# Nanobody substitutions at a strand and helix surface of a dodecin protein

The site on the dodecin domain-containing protein from *Rhodopila globiformis* mixes greasy side chains with hydroxyl groups, positive charges and the polar backbone of a β-strand. A binder has to cover the nonpolar patches while replacing the hydrogen bonds that the polar groups would otherwise make with water. All structures here are models, so every effect on binding is a prediction and not a measurement.

Target sequence: MAVASVTKITAASADGFDAAVREGLERANKTLRNITGLHVMEQKASVNNGKISEYRVTMEVTFILES

Starting nanobody: DVQLVESGGGLVHPGGSLRLSCAASGRTFRIFSMGWFRQAPGKDREFVAAINLIDGETYYADSVQGRFTISRDNDKNSVYLQMNSLKPEDTAVYYCAASNNLFPEKDESEYDYWGRGTQVTVSS

Structure prediction before any mutation:
């Protein structure tokens, strides 16, 4: 029996929101199996001296638990 | 929802050891990480240790690295904190915390559920 489950991930990158999503997913793949999708909940950026220093995303990742 | 109950606190002399336990109950299928935070009187609550319940990766505050060990028993929905070589500055209320986030690590704001705390006192 397959069960879909959802977990939340917060990831950051200096290279943009797309990069933060990719890096977050890459890390999640090391811990979870059968990831089928993700949903970006929130995008935030840190600013220092008028320049963006960090791009941060919070996303929900859906994965399948096999039994 | 999720309830966390700590135990194992107490009074110990410097250099001694204590083992804290935290049992989770309720909707535990949504918990992916658990950890310990502590608060001394008049100070902000600070991170102590955390463990990822899926892959077992552990995180420690610098102040406890090498002295404290976090571990888990997924069958009992429990985590443990073995505290060795205790110092007076380890005196605090220790709180168990749990997270719906897969990687909350040391970030207190990413922990969603909290216990009521257990007192640890290190005194000569």
């Amino acid at each position: 029996m397959a069960v879909a489950s959802v977990t939340k991930i917060t990831a950051a990158s200096a290279d943009g929101f797309d990069a933060a999503v990719r890096e977050g997913l890459e890390r999640a793949n090391k811990t979870l199996r059968n990831i089928t999708g993700l949903h970006v909940m929130e995008q935030k950026a840190s600013v220092n001296n008028g320049k963006i220093s960090e791009y941060r995303v919070t996303m929900e990742v859906t994965f399948i638990l096999e039994s | 929802d999720v309830q966390l109950v700590e135990s194992g606190g107490g009074l110990v002399h410097p250099g001694g050891s204590l083992r804290l336990s935290c049992a989770a109950s309720g909707r535990t299928f949504r918990i992916f990480s658990m950890g310990w935070f502590r608060q001394a009187p008049g100070k902000d609550r600070e991170f102590v240790a955390a463990i990822n319940l899926i892959d077992g990766e552990t995180y420690y505050a610098d102040s406890v690295q090498g002295r404290f060990t976090i571990s888990r028993d997924n069958d009992k929905n429990s985590v443990y904190l073995q505290m060795n070589s205790l110092k007076p500055e380890d005196t605090a209320v220790y709180y168990c915390a749990a997270s719906n986030n897969l990687f909350p690590e040391k970030d207190e704001s990413e922990y969603d559920y909290w216990g009521r705390g257990t007192q640890v006192t290190v005194s000569s």

Numbering runs sequentially along each chain and follows no antibody scheme. The site comprises target strand residues Ser5 to Thr10, Thr58 and Phe63, helix residues Arg27, Ala28 and Thr31, and loop residue Leu32. Each mutant is built on and compared with the current lead, initially the starting nanobody.

## 1. D112W

D112W, in CDR3, is predicted to weaken binding. Aspartate and tryptophan both only graze target Lys8, so the large ring finds little to cover. Binder Glu110 gains a salt bridge to that lysine, and the contacts leave the decline unexplained. The starting design remains the lead.

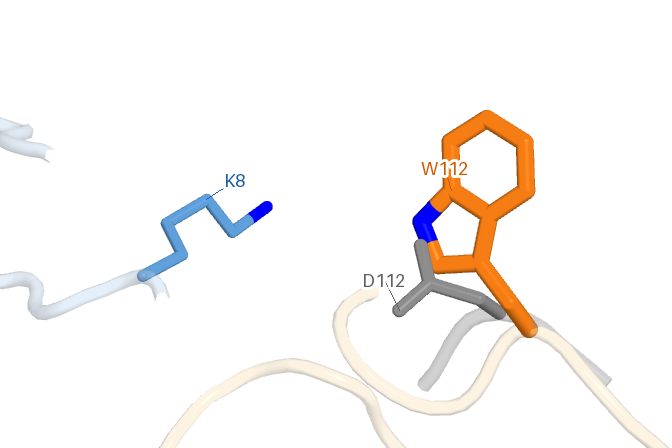
D112W near target Lys8, with the old side chain gray, the new one orange and target residues blue. Throughout, dashed lines are the polar contacts of just the one model drawn; the text follows the consensus of the predictions, so the two can differ.

## 2. F32M and N52G

Combining F32M in CDR1 with N52G in CDR2 is predicted to be strongly deleterious, and the pair is dropped. In the lead, binder Phe32 rests against target Val6, Thr7 and Phe63, while Asn52 just brushes target Thr31. The mutant cannot be placed reliably on the target. Losing the aromatic ring or loosening CDR2 with glycine could be responsible.

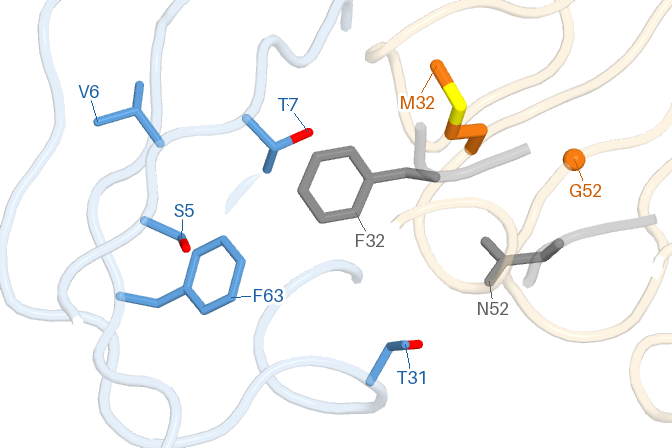
F32M and N52G with target Val6, Thr7, Thr31 and Phe63.

## 3. F103L

The CDR3 substitution F103L is predicted to weaken binding greatly and is discarded. Phe103 lies across the target helix at Arg27, Ala28 and Thr31, whereas the leucine mutant has no dependable binding geometry. Leucine is also hydrophobic, so the size or flat face of the ring probably matters.

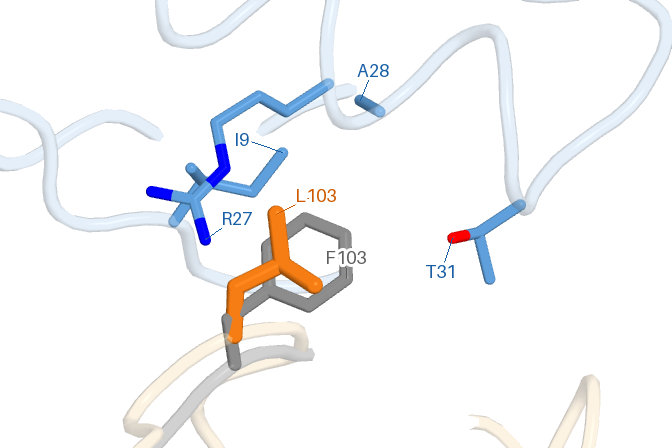
F103L with target Ile9, Arg27, Ala28 and Thr31.

## 4. F29Y and N101Y

Together, F29Y in CDR1 and N101Y in CDR3 are predicted to be strongly beneficial, and this mutant becomes the current lead. Binder position 29 makes no lasting target contact with either ring. At position 101, a hydrogen bond to target Thr10 gives way to tyrosine packing against target Lys8, Ile9 and Thr58.

Neighboring binder Asn100 gains hydrogen bonds to the backbone of target Val6 and Lys8, while binder Glu105 loses its salt bridge to target Arg27. The contacts point toward Tyr101, although this pair alone cannot separate the substitutions.

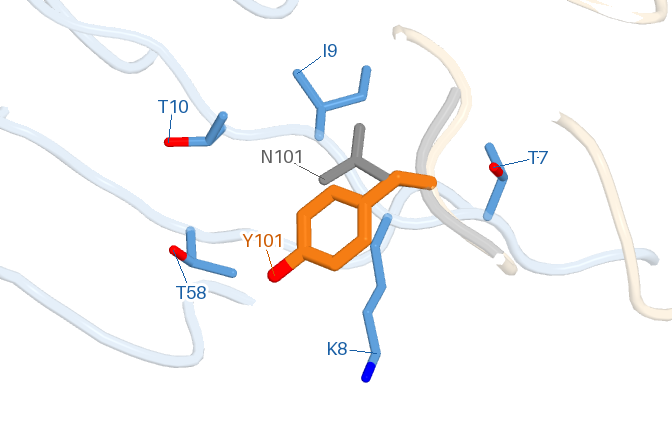
N101Y with target Lys8, Ile9, Thr10 and Thr58.

## 5. F32Y and L102V

A large loss of binding is predicted for F32Y with L102V, and neither is kept. In the lead, Leu102 of CDR3 nestles among target Thr7, Ile9, Ala28, Thr31 and Leu32, and its backbone pairs with that of target Lys8. The mutant's placement is uncertain. Valine may be too short to span strand and helix, or the added hydroxyl at binder position 32 may fit poorly near target Phe63.

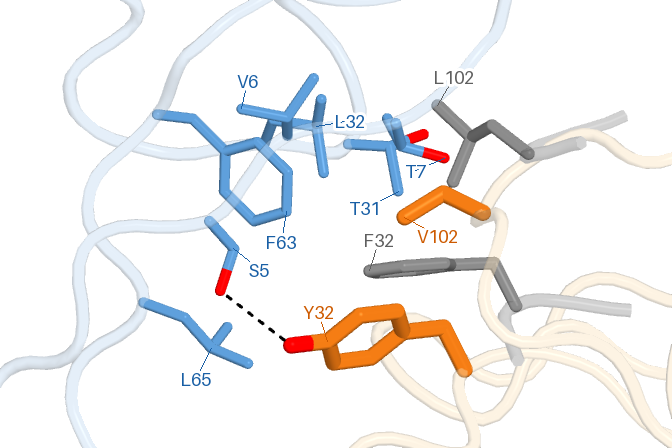
F32Y and L102V with target Thr7, Thr31, Leu32 and Phe63.

## 6. Y101E

Y101E is predicted to be highly deleterious, so tyrosine stays. Glutamate still touches target Lys8 and Ile9 and hydrogen-bonds to Thr10, but it loses target Thr58. Binder Glu105 recovers its salt bridge to target Arg27. However, hydrogen bonds from binder Asn100 to the target backbone and from Leu102 to target Thr7 disappear. The new polar contacts appear to be a poor exchange for ring packing and a closely held strand.

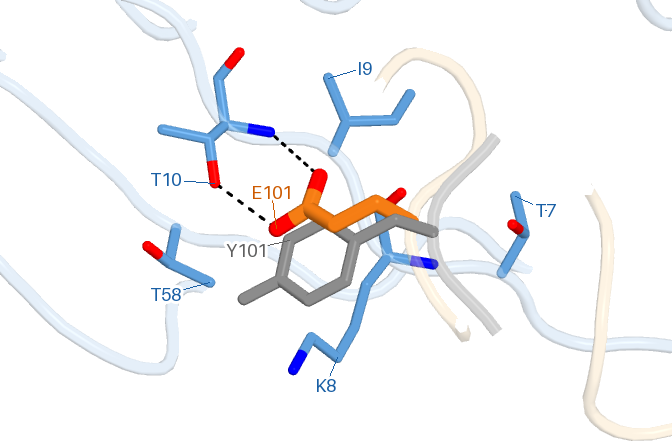
Y101E with target Lys8, Ile9, Thr10 and Thr58.

## 7. E105Q

E105Q, in CDR3, is predicted to strengthen binding and joins the current lead. Glutamate sits against target Thr10, whereas glutamine only skims it, and binder Phe32 regains contact with target Val6. The glutamate has no salt bridge to the target in the preceding lead, so a neutral amide may spare the cost of partly desolvating an unpaired charge.

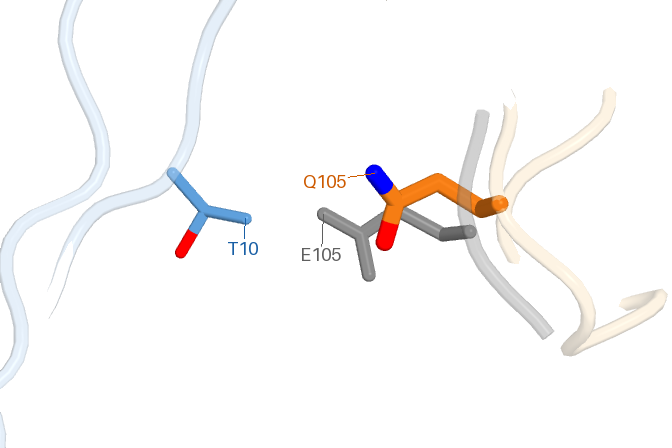
E105Q beside target Thr10.

## 8. L102R and F103L

The pair L102R and F103L is predicted to weaken binding severely and is not retained. Leu102 fills the space between strand and helix, with Phe103 against target Ile9 and Arg27, but the mutant yields no trustworthy complex. Arginine would bring charge into a largely nonpolar space. F103L is already damaging alone, however, so the arginine's share is unknown.

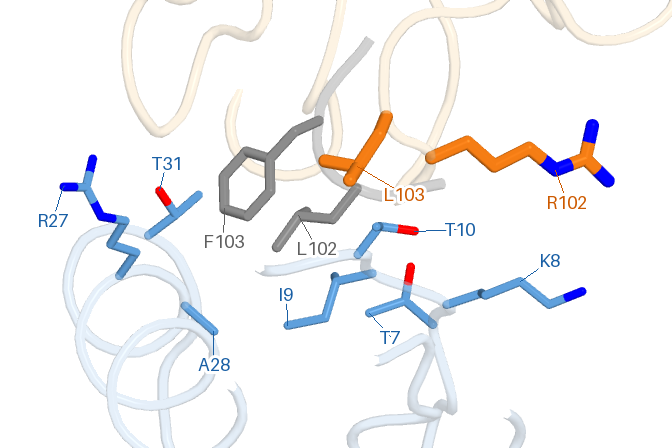
L102R and F103L with target Thr7, Ile9, Arg27, Ala28 and Thr31.

## 9. F32M and Q105S

F32M with Q105S is predicted to be strongly deleterious, leaving the lead unchanged. Methionine reaches target Thr7 and Phe63 but misses Val6, which phenylalanine covers. Serine gives up the faint contact with target Thr10, and binder Tyr101 also loses that residue. A flexible chain may cover this patch less well than a ring, though the serine could contribute too.

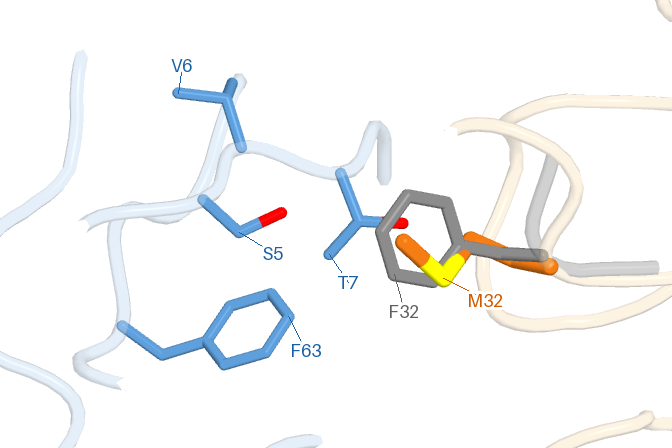
F32M with target Val6, Thr7 and Phe63.

## 10. I54T and L102Y

Introducing I54T in CDR2 along with L102Y is predicted to weaken binding greatly, and both are set aside. Binder Ile54 contacts target Thr31 and Leu32, while threonine scarcely reaches Thr31. Tyr102 preserves the backbone bonds to the strand and adds a hydrogen bond to target Thr31, but no longer packs against Ile9, Ala28 or Thr31. Both substitutions reduce nonpolar contact, which the added bond apparently cannot offset.

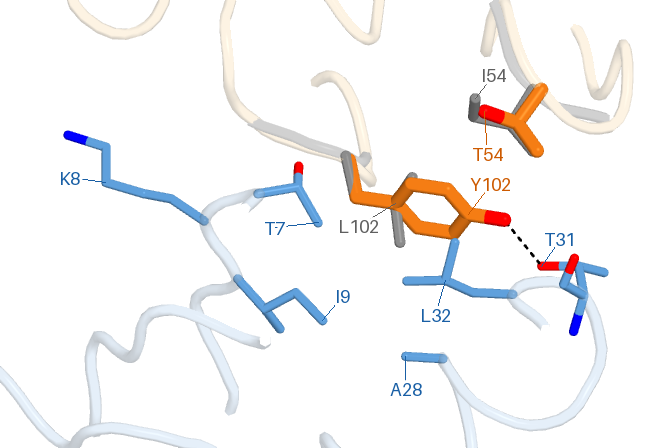
I54T and L102Y with target Ile9, Ala28, Thr31 and Leu32.

## 11. Y101N

The reversion Y101N is predicted to be strongly deleterious, and Tyr101 remains. Asparagine touches target Lys8 and Ile9 and hydrogen-bonds to Thr10. Yet binder Asn100 loses its bonds to the backbone of target Val6 and Lys8, and Leu102 loses packing against target Thr7. A new salt bridge from binder Asp55 to target Arg27 does not compensate. Because Tyr29 is still present, this mutant isolates the value of Tyr101.

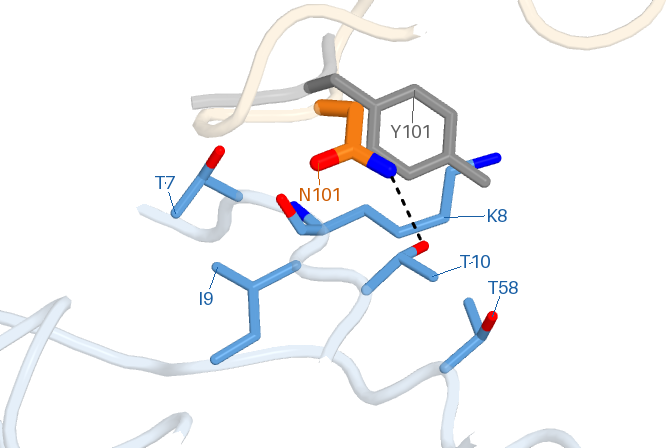
Y101N with target Lys8, Ile9, Thr10 and Thr58.

## 12. I54P and D55F

For I54P with D55F, both in CDR2, the prediction is much weaker binding, and the lead stands. Proline loses the isoleucine's contacts with target Thr31 and Leu32. Phenylalanine still lies against Thr31 but cannot supply the aspartate's hydrogen bond. Either loss may matter, and proline could also distort the loop.

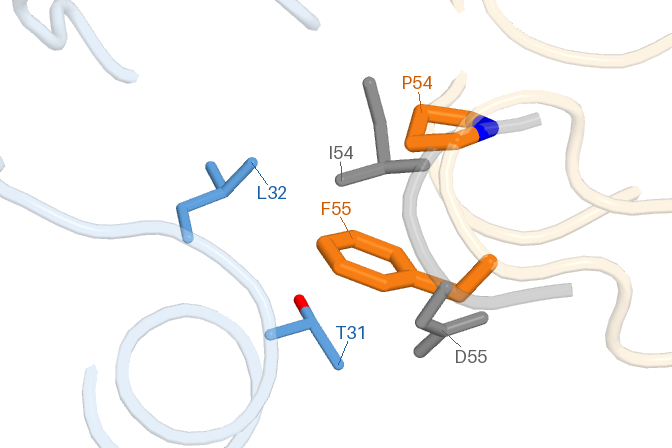
I54P and D55F with target Thr31 and Leu32.

## 13. N52S and Y59W

N52S and Y59W, in CDR2, are jointly predicted to be beneficial, and both enter the current lead. Asn52 and Tyr59 make only glancing contact with target Thr31 and Arg27, respectively, and neither replacement touches the target consistently. The contacts do not explain the gain, which cannot be assigned to either substitution.

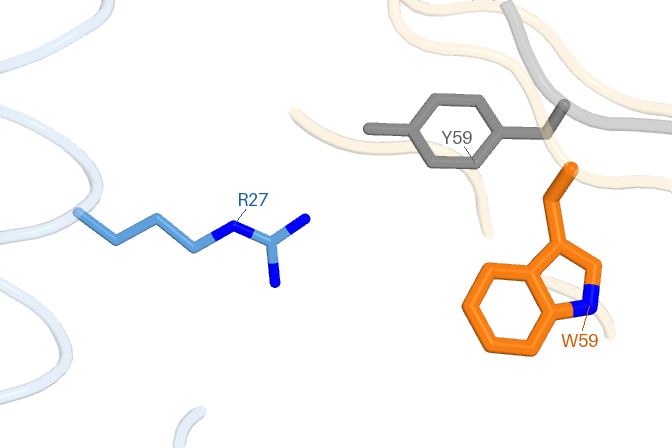
Y59W near target Arg27.

## 14. Y101E

On this lead, Y101E is again predicted to weaken binding greatly and is rejected. Glutamate trades contact with target Thr58 for hydrogen bonds to Thr10, and binder Glu110 forms a salt bridge with target Lys8. Binder Asn100 once more loses its bonds to the backbone of target Val6 and Lys8, suggesting that the tyrosine helps position its neighbor.

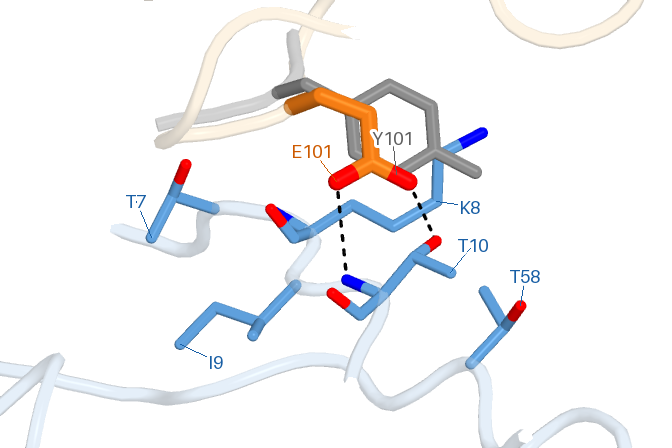
Y101E with target Lys8, Ile9, Thr10 and Thr58.

## 15. Q105E

Restoring the charge with Q105E is predicted to be strongly deleterious, so glutamine is kept. Glutamate lies closer against target Thr10, and binder Phe103 gains contact with target Ala28. More contact therefore need not mean better predicted binding. As in mutant 7, an acid without a positive partner on the target may be the liability.

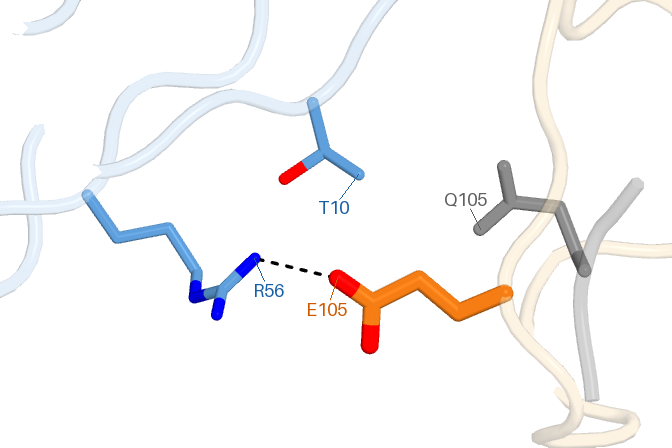
Q105E with target Thr10 and Arg56.

## 16. N100Q and L102Y

N100Q combined with L102Y is predicted to cause a large loss of binding and is not carried forward. In the lead, Asn100 and Leu102 both hydrogen-bond along the target strand, but the mutant has no well-defined position. Glutamine's extra methylene may push its amide past the backbone of target Val6 and Lys8, although the bulky tyrosine is an equally plausible cause.

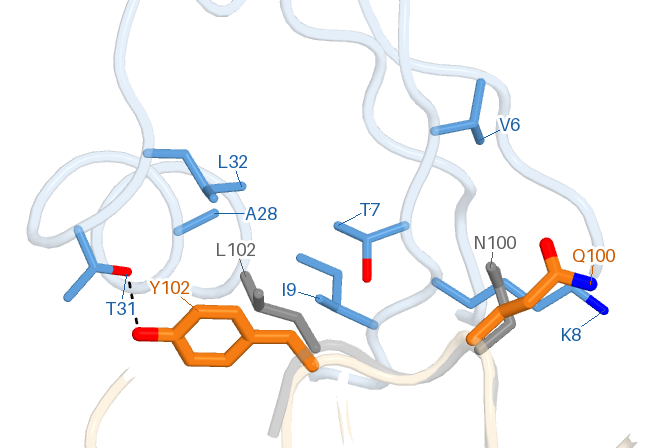
N100Q and L102Y with target Val6, Thr7, Lys8, Ile9 and Thr31.

## 17. D55E and L102M

The chemically conservative pair D55E and L102M is predicted to be highly deleterious, and the lead is unchanged. Glu55 keeps the hydrogen bond to target Thr31 and adds a salt bridge to Arg27. Met102 retains most of the leucine's contacts but loses packing against target Thr7, while binder Phe103 loses Thr31. These small losses, or the greater flexibility of both new side chains, may outweigh the ion pair.

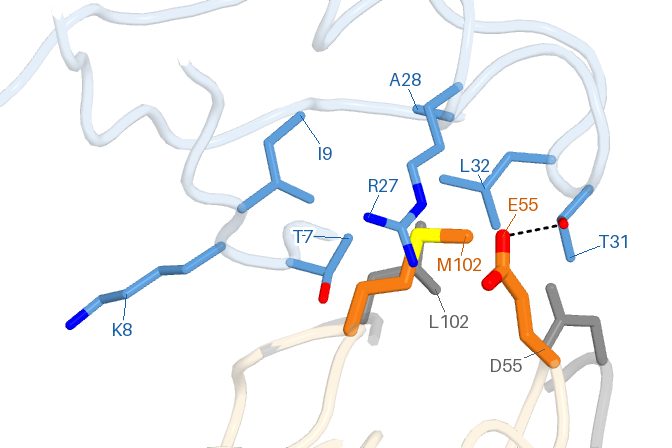
D55E and L102M with target Thr7, Ile9, Arg27 and Thr31.

## 18. F103D

F103D is predicted to weaken binding sharply and is discarded. Phe103 covers target Ile9, Arg27 and Thr31, and with aspartate the model cannot settle on a complex. Although an acid could in principle pair with the arginine, this result and F103L both suggest that the position needs a broad nonpolar face.

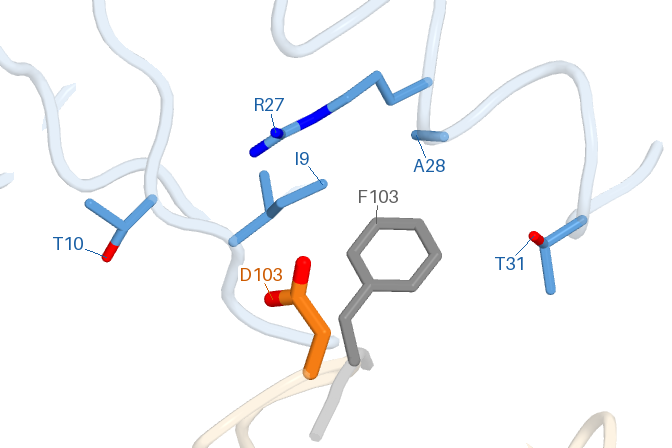
F103D with target Ile9, Arg27, Ala28 and Thr31.

## 19. Y101N

Y101N is predicted to be strongly deleterious on this lead as well, and tyrosine is retained. Asparagine touches only target Lys8, giving up Ile9 and Thr58. Binder Asn100 again loses bonds to the strand backbone, and Leu102 loses packing against target Thr7. The salt bridge gained between binder Glu110 and target Lys8 appears insufficient to compensate.

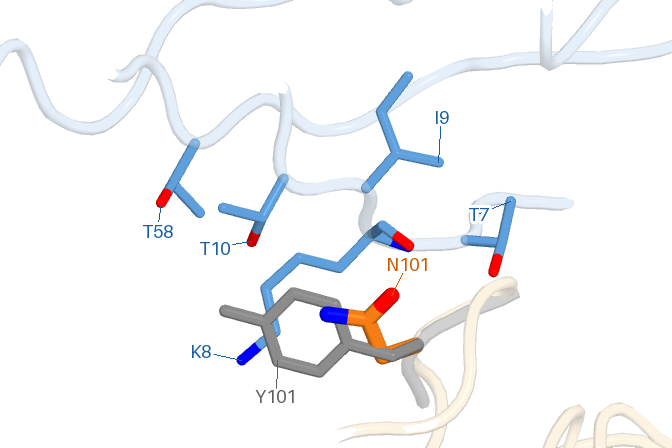
Y101N with target Lys8, Ile9, Thr10 and Thr58.

## The resulting design and what the target favors

The best design is mutant 13, which carries F29Y, N52S, Y59W, N101Y and E105Q. It is predicted to bind much more strongly than the starting nanobody, and its interface is modeled with confidence.

Final sequence: DVQLVESGGGLVHPGGSLRLSCAASGRTYRIFSMGWFRQAPGKDREFVAAISLIDGETWYADSVQGRFTISRDNDKNSVYLQMNSLKPEDTAVYYCAASNYLFPQKDESEYDYWGRGTQVTVSS

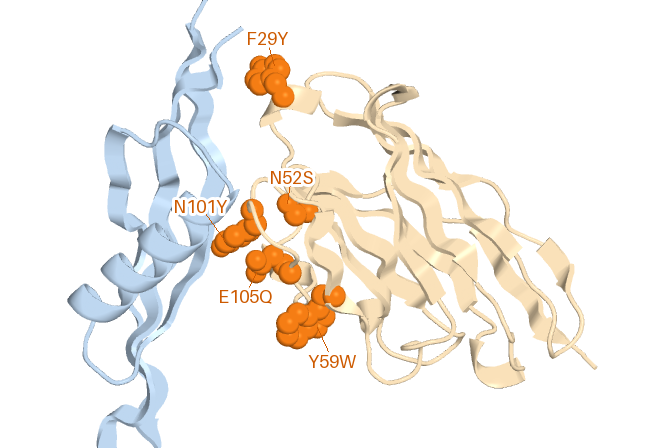
The final complex, with the target pale blue, the binder pale orange and side chains that differ from the start as orange spheres.

The predictions favor a CDR3 that hydrogen-bonds along the target strand while covering the nonpolar surface beside it. Binder Asn100 supplies a short amide to the backbone of target Val6 and Lys8. Tyr101 lays a ring over target Lys8, Ile9 and Thr58, Leu102 fits a branched aliphatic chain between strand and helix, and Phe103 covers target Ile9, Arg27 and Thr31. Single substitutions support the rings at binder positions 101 and 103, and neutral glutamine over glutamate at 105.

Around this core, the models favor binder Phe32 against target Val6, Thr7 and Phe63, with nonpolar Ile54 and hydrogen-bonding Asp55 at target Thr31. These preferences, like those at binder positions 100 and 102, are less certain because they rest on paired substitutions. Unchanged binder Glu57 forms a salt bridge with target Arg27, while Ser52 and Trp59 are favored as a pair without an evident contact.

The predictions argue against shrinking the aromatic side chains, reshaping Leu102 or placing acids at binder positions 101, 103 and 105. Above all, they disfavor giving up close packing and hydrogen bonds to the strand backbone in exchange for an extra salt bridge or a polar contact elsewhere.